Designing a minibinder for the carboxysome shell protein CcmK

The target is the carboxysome shell protein CcmK from Cyanophyceae.

Target sequence: MTIAIGMVQVKGYPSALQVADGMVKAAQVTVVSCESIGAAYWTVVIRGDVAEVNAAVAAGIDAVRSVHGGEVVSHQIIARPEGNLEPVLPINPDAAARLDDYLL

Starting binder sequence: SEDARRVEEAYERTMRKVARFQADHPDLRVDIEVVRLPNGGMNVFFFVADWLHWVDITPEGESRVGSANMSN

All structures and binding outcomes here are computed predictions, with no laboratory measurement behind them.

What does F21E/N43Q/L52I/T58Y do to the starting binder? F21 rests against target A95, L99 and Y102, and N43 hydrogen-bonds to target Q76. L52 meets target I5, and T58 meets target I37 and Y41.

Prediction: The mutations are expected to hurt, so the start remains the working design. The variant cannot be placed reliably on the target. Putting a charge in F21's hydrophobic patch is a plausible cause, though any of the mutations could contribute.

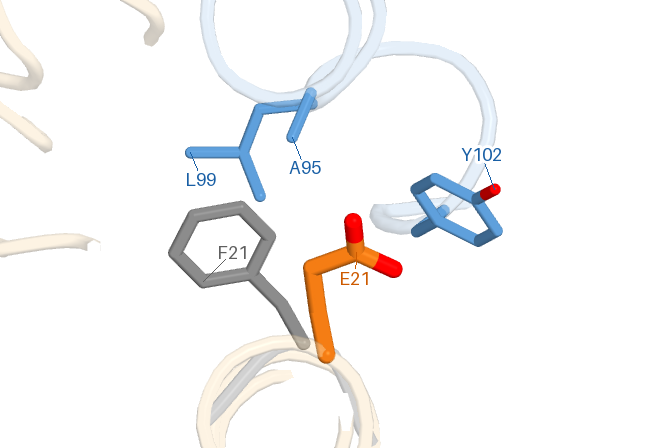
Binder mutation F21E, with the old side chain gray, the new one orange, and target A95, L99 and Y102 blue. Here and below, any dashes link polar atoms that lie close in one sampled model; the text follows the consensus of the predictions, so the two can differ.

How does E33Q/A49R/A68V/N69S fare? E33 has no lasting target contact, loop residue A49 grazes target N84 and A96, and strand residue A68 grazes target I5. N69 makes a backbone hydrogen bond to target R47.

Prediction: Predicted affinity increases, and this becomes the working design. V68 sits against target I5 and V32, and R49 makes a backbone hydrogen bond to target N84. S69 keeps its predecessor's bond, Q33 stays unengaged, and binder M70 and S71 add backbone bonds to target R80 and R47, respectively. Valine may fill hydrophobic space that alanine leaves open, but its share is not isolated.

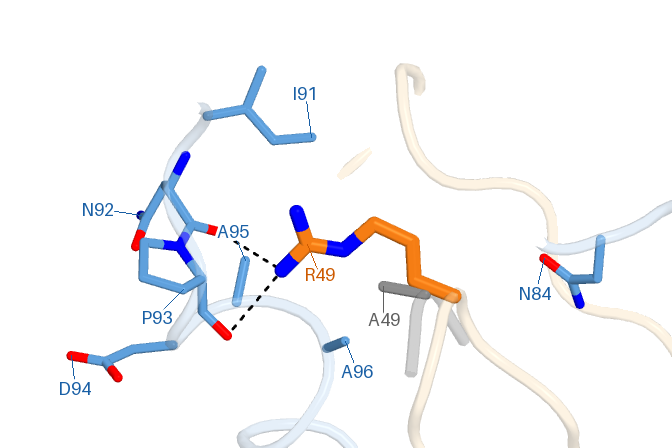
A49R with target N84 and I91 through A96.

What follows from H25N/P59E? Both positions lie in loops, H25 against target Y102 and P59 against target Y41.

Prediction: Predicted affinity decreases, and the pair is dropped. E59 still meets target Y41, which gains a hydrogen bond from binder N39, but N25 only skims target A95 and Y102. Losing histidine's ring contact or proline's rigidity may be the cost.

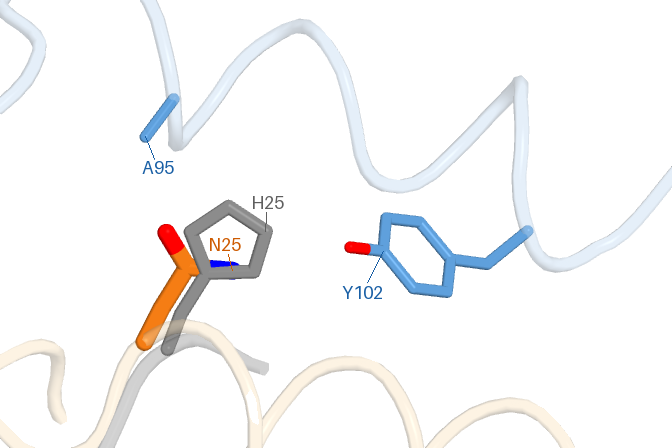
H25N with target A95 and Y102.

What about the strand mutations F45E/L52H/D56E/R64A? F45 covers target M7, Q76 and I78, and L52 touches target I5 and I78. D56 hydrogen-bonds to target T43, while R64 meets target I37 and forms a salt bridge with target E35.

Prediction: This variant is expected to hurt and is discarded. E45 and E56 hydrogen-bond to target Q76 and T43, respectively, but H52 loses target I78 and A64 disengages. Polar groups probably suit this largely hydrophobic sheet poorly.

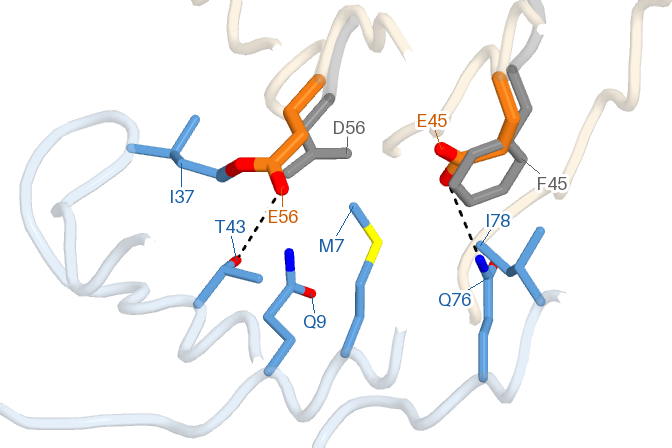
F45E and D56E with target M7, I37, T43, Q76 and I78.

How does N39D/V48S compare? Loop residue N39 lightly brushes target Y41 and V73, and strand residue V48 rests on target A96.

Prediction: Predicted affinity decreases, so neither mutation stays. D39 settles against target V73, but S48 hardly reaches target A96, and binder R49 loses its bond to target N84. Serine may be too small and polar to replace valine here.

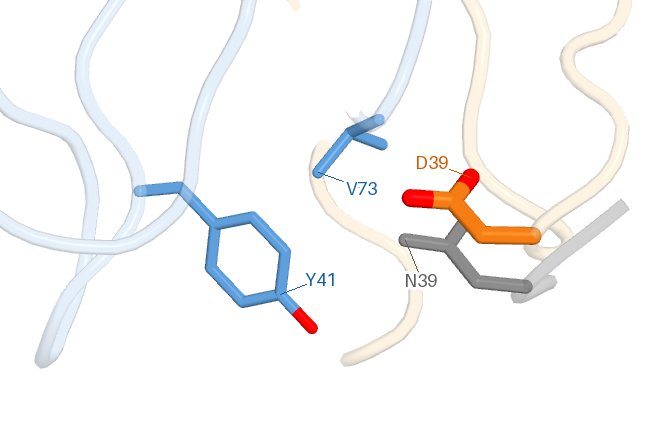
N39D with target Y41 and V73.

What comes of R20Y/V65N/S67R/S71Y? Helix residue R20 lies against target Y102, and strand residue V65 against target L103 and L104. S67 hydrogen-bonds to target D100, and S71 has its backbone bond to target R47.

Prediction: Predicted affinity is about the same, and the working design stands. Y20 retains target Y102, N65 bonds to target D100, R67 bonds to the backbone of target A97, and Y71 meets target R80 and L85. Losses, including binder F46's contact with target L103, may cancel the gains.

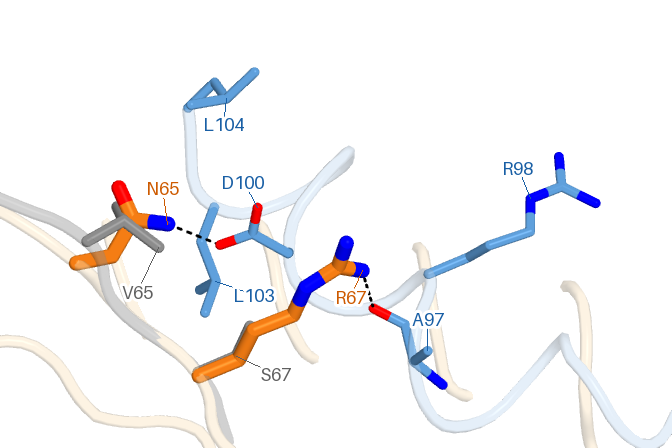
V65N and S67R with target A97, D100, L103 and L104.

What is the effect of V48W/E62S? Both are strand positions, with V48 on target A96 and E62 on target G38.

Prediction: The pair is expected to hurt and is left behind. W48 reaches target A97, R98 and L99, while S62 only grazes target I37. Binder L28, R49 and W51 lose contacts, suggesting that the bulky ring disturbs the surrounding fit.

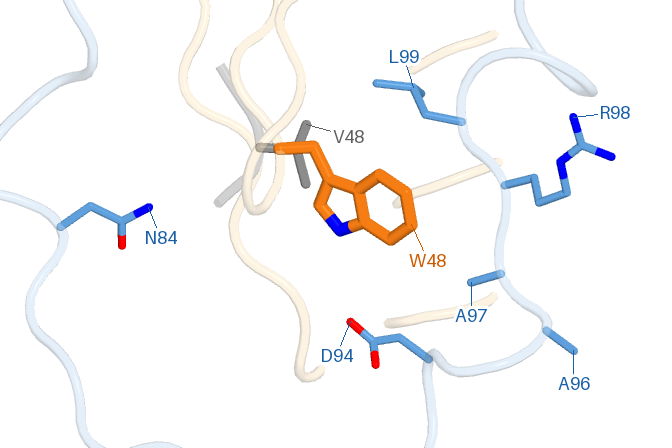
V48W with target N84 and A96 through L99.

Where does R29Y/L52Y lead? Loop residue R29 is in faint contact with target G83 and N84, while L52 sits against target I5 and I78.

Prediction: Predicted affinity decreases, and the variant is set aside. No dependable bound arrangement emerges, so contacts cannot explain the result, although tyrosine could be too large for leucine's place.

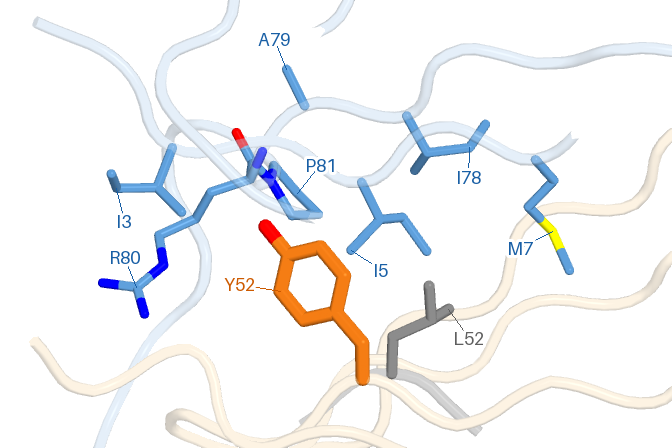
L52Y with target I5, M7 and I78.

What happens with W54I/I57Y? W54 lies across target M7 and V45, and I57, on the same strand, just reaches target I37.

Prediction: These mutations are expected to hurt and are not kept. I54 holds target M7 but loses V45, Y57 finds no stable partner, and binder F46 and V55 lose target L103. Isoleucine probably cannot span the surface that tryptophan covers.

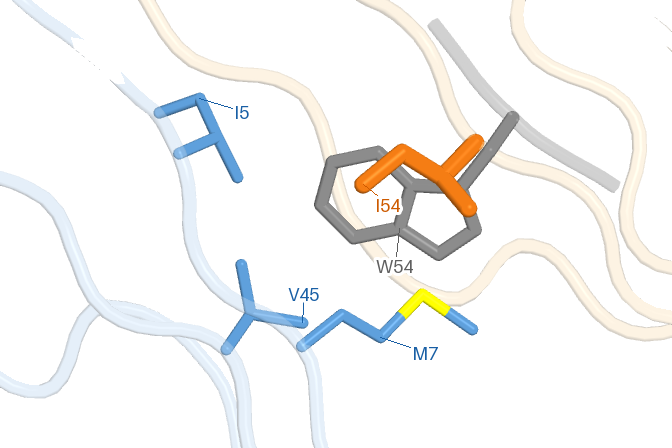
W54I with target I5, M7 and V45.

How does the binder respond to F45Y/N72F? F45 contacts target M7, Q76 and I78, while terminal N72 skims target M1, I3, R47 and R80.

Prediction: Predicted affinity decreases, leaving the working design in place. Neither new ring keeps a steady target contact, and binder H25, F47 and R49 also lose contacts. Tyrosine's added hydroxyl may fit poorly in the hydrophobic patch, though N72F could share the blame.

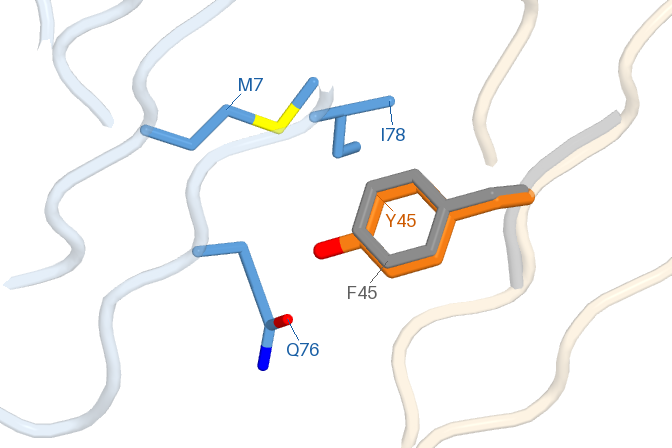
F45Y with target M7, Q76 and I78.

What does V30L/S67I bring? Loop residue V30 has no consistent target partner, and S67 hydrogen-bonds to target D100.

Prediction: Little change in affinity is expected, and the pair is not adopted. L30 brushes target L99, and I67 leans on target D100 without the hydrogen bond, which suggests that this bond is replaceable.

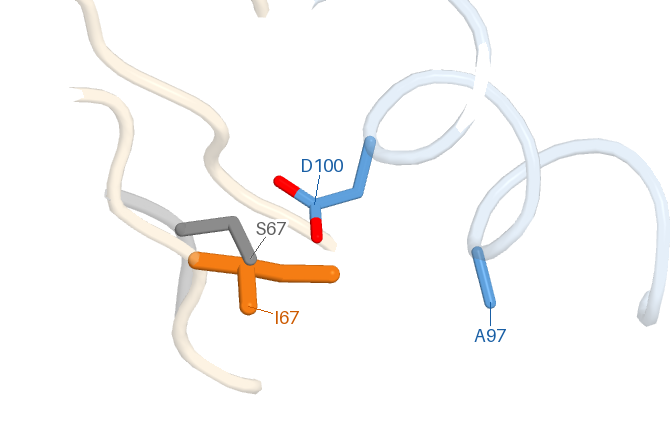
S67I with target A97 and D100.

And R20K/S71Y? R20 rests on target Y102, and loop residue S71 makes a backbone bond to target R47.

Prediction: Predicted affinity holds roughly level, so the working design stays. K20 keeps target Y102, and Y71 touches and hydrogen-bonds to target R80. Binder M70 loses its own bond to that arginine, so the trade may be even.

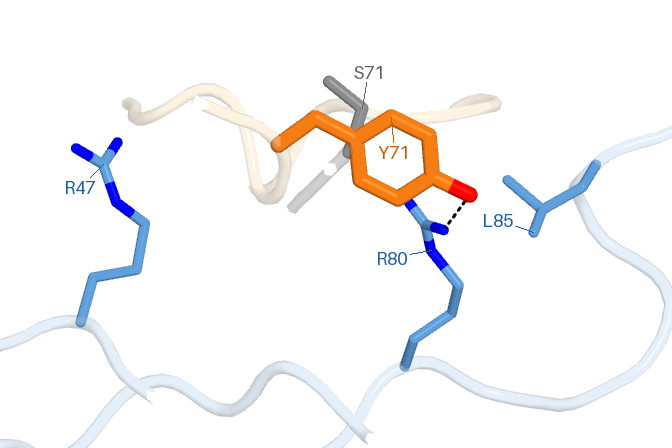
S71Y with target R47, R80 and L85.

What results from D56V/T58S? D56 hydrogen-bonds to target T43, and T58, along the same strand, contacts target I37 and Y41.

Prediction: Predicted affinity increases greatly, making this the working design. V56 nestles against target M7 and I37, while S58 keeps target I37. The gain comes despite losing the salt bridge from binder R64 to target E35. Replacing a carboxylate with a nonpolar group likely avoids the cost of stripping water from a charge, though serine's part cannot be separated.

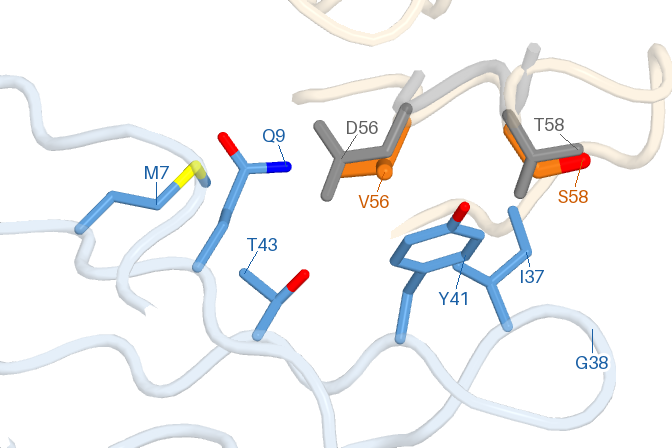
D56V and T58S with target M7, I37, Y41 and T43.

How does F47V/R64K turn out? Strand residue F47 touches target I78 and P81 and makes a backbone bond to target N84. R64 now meets target I37 and bonds to the backbone of target S36.

Prediction: The pair is expected to help and joins the working design. V47 retains only target P81, K64 preserves arginine's contacts, and binder N43 gains a hydrogen bond to target S74. The contacts offer no clear explanation, though a smaller residue at 47 might let the strands settle.

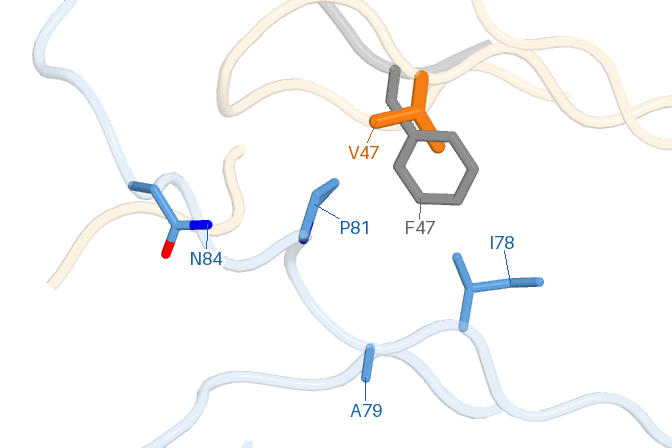
F47V with target I78, A79, P81 and N84.

What does F46Y/R49T do? Strand residue F46 rests on target L99, and R49 now only skirts target P81, P87, P90 and A96.

Prediction: Predicted affinity is essentially unchanged, and the mutations are not retained. Y46 meets target L103 instead, T49 has no stable contact, and binder N43 loses its bond to target S74. Either aromatic ring seems tolerable at 46, and arginine at 49 looks dispensable.

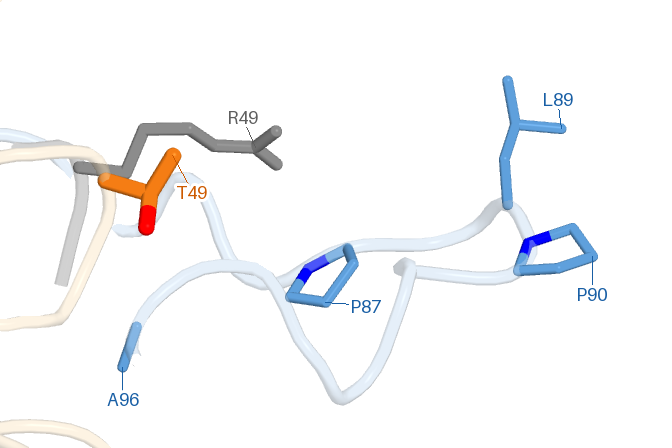
R49T with target P87, L89, P90 and A96.

What about V35A/S69N, which restores the starting asparagine at 69? Strand residue V35 touches target Q76, and S69 makes a backbone bond to target R47.

Prediction: Predicted affinity decreases sharply, and the variant is dropped. A35 and N69 keep the same partners, so the contacts do not account for the loss.

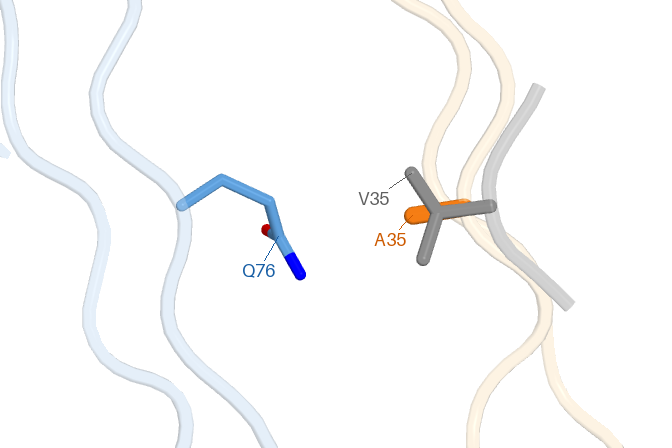
V35A with target Q76.

How does L37S/W54V fare? Binder strand residue L37 lies against target S74, and W54 spans target M7, S33 and V45.

Prediction: The mutations are expected to hurt severely and are discarded. S37 merely brushes target Q9, V73 and S74. V54 keeps only target M7, which binder V56 loses. As with W54I, lost hydrophobic coverage is a likely cause, although neither variant changes position 54 alone.

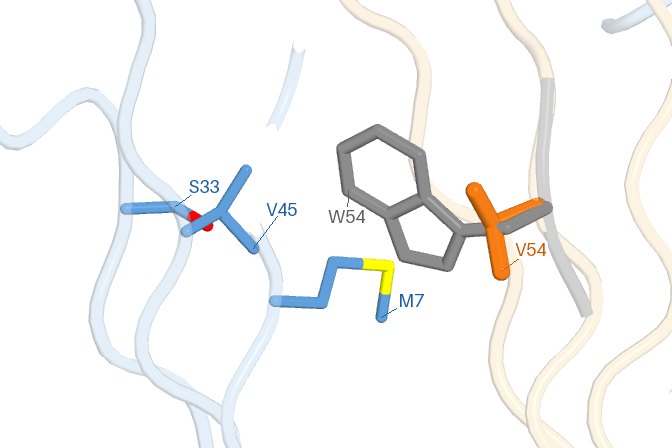
W54V with target M7, S33 and V45.

The best design overall carries E33Q/F47V/A49R/D56V/T58S/R64K/A68V/N69S. Its predicted affinity is far above that of the start, and its interface is modelled with confidence.

Final binder sequence: SEDARRVEEAYERTMRKVARFQADHPDLRVDIQVVRLPNGGMNVFFVVRDWLHWVVISPEGESKVGSVSMSN

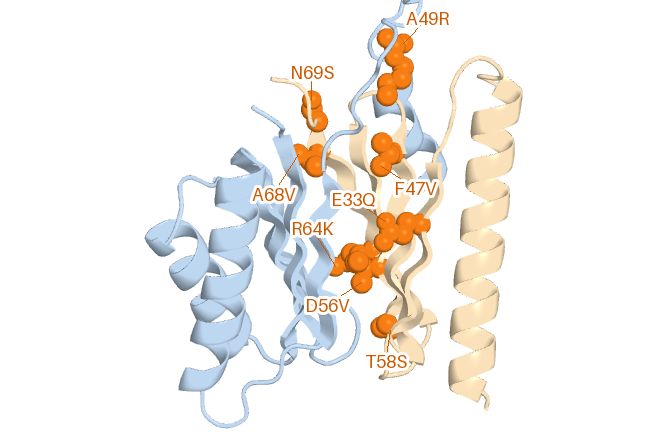
The final complex, with the target pale blue, the binder pale orange, and side chains that differ from the start as orange spheres.

Because mutations always come in groups here, lessons about single positions are inferences. The predictions favor a hydrophobic binder face over target I5, M7, V32, I37, V45 and I78, with phenylalanine at binder position 45, leucine at 52, tryptophan at 54 and valines at 56 and 68. Against the target's helix from A95 to L103, they favor keeping binder F21, H25 and a compact, nonpolar V48. Around these patches, the preferred binder has V35, L37, V47, S58, and hydrogen bonds from N43, K64 and S69, while positions 20, 46, 49, 65, 67 and 71 appear more tolerant.

The predictions argue against negative charge at binder positions 21, 45 and 56, smaller side chains at 35, 37 and 54, large rings at 48 and 52, tyrosine at 45, and a return to asparagine at 69. Overall, they favor well-fitted nonpolar contact over extra polar bonds on this target's sheet.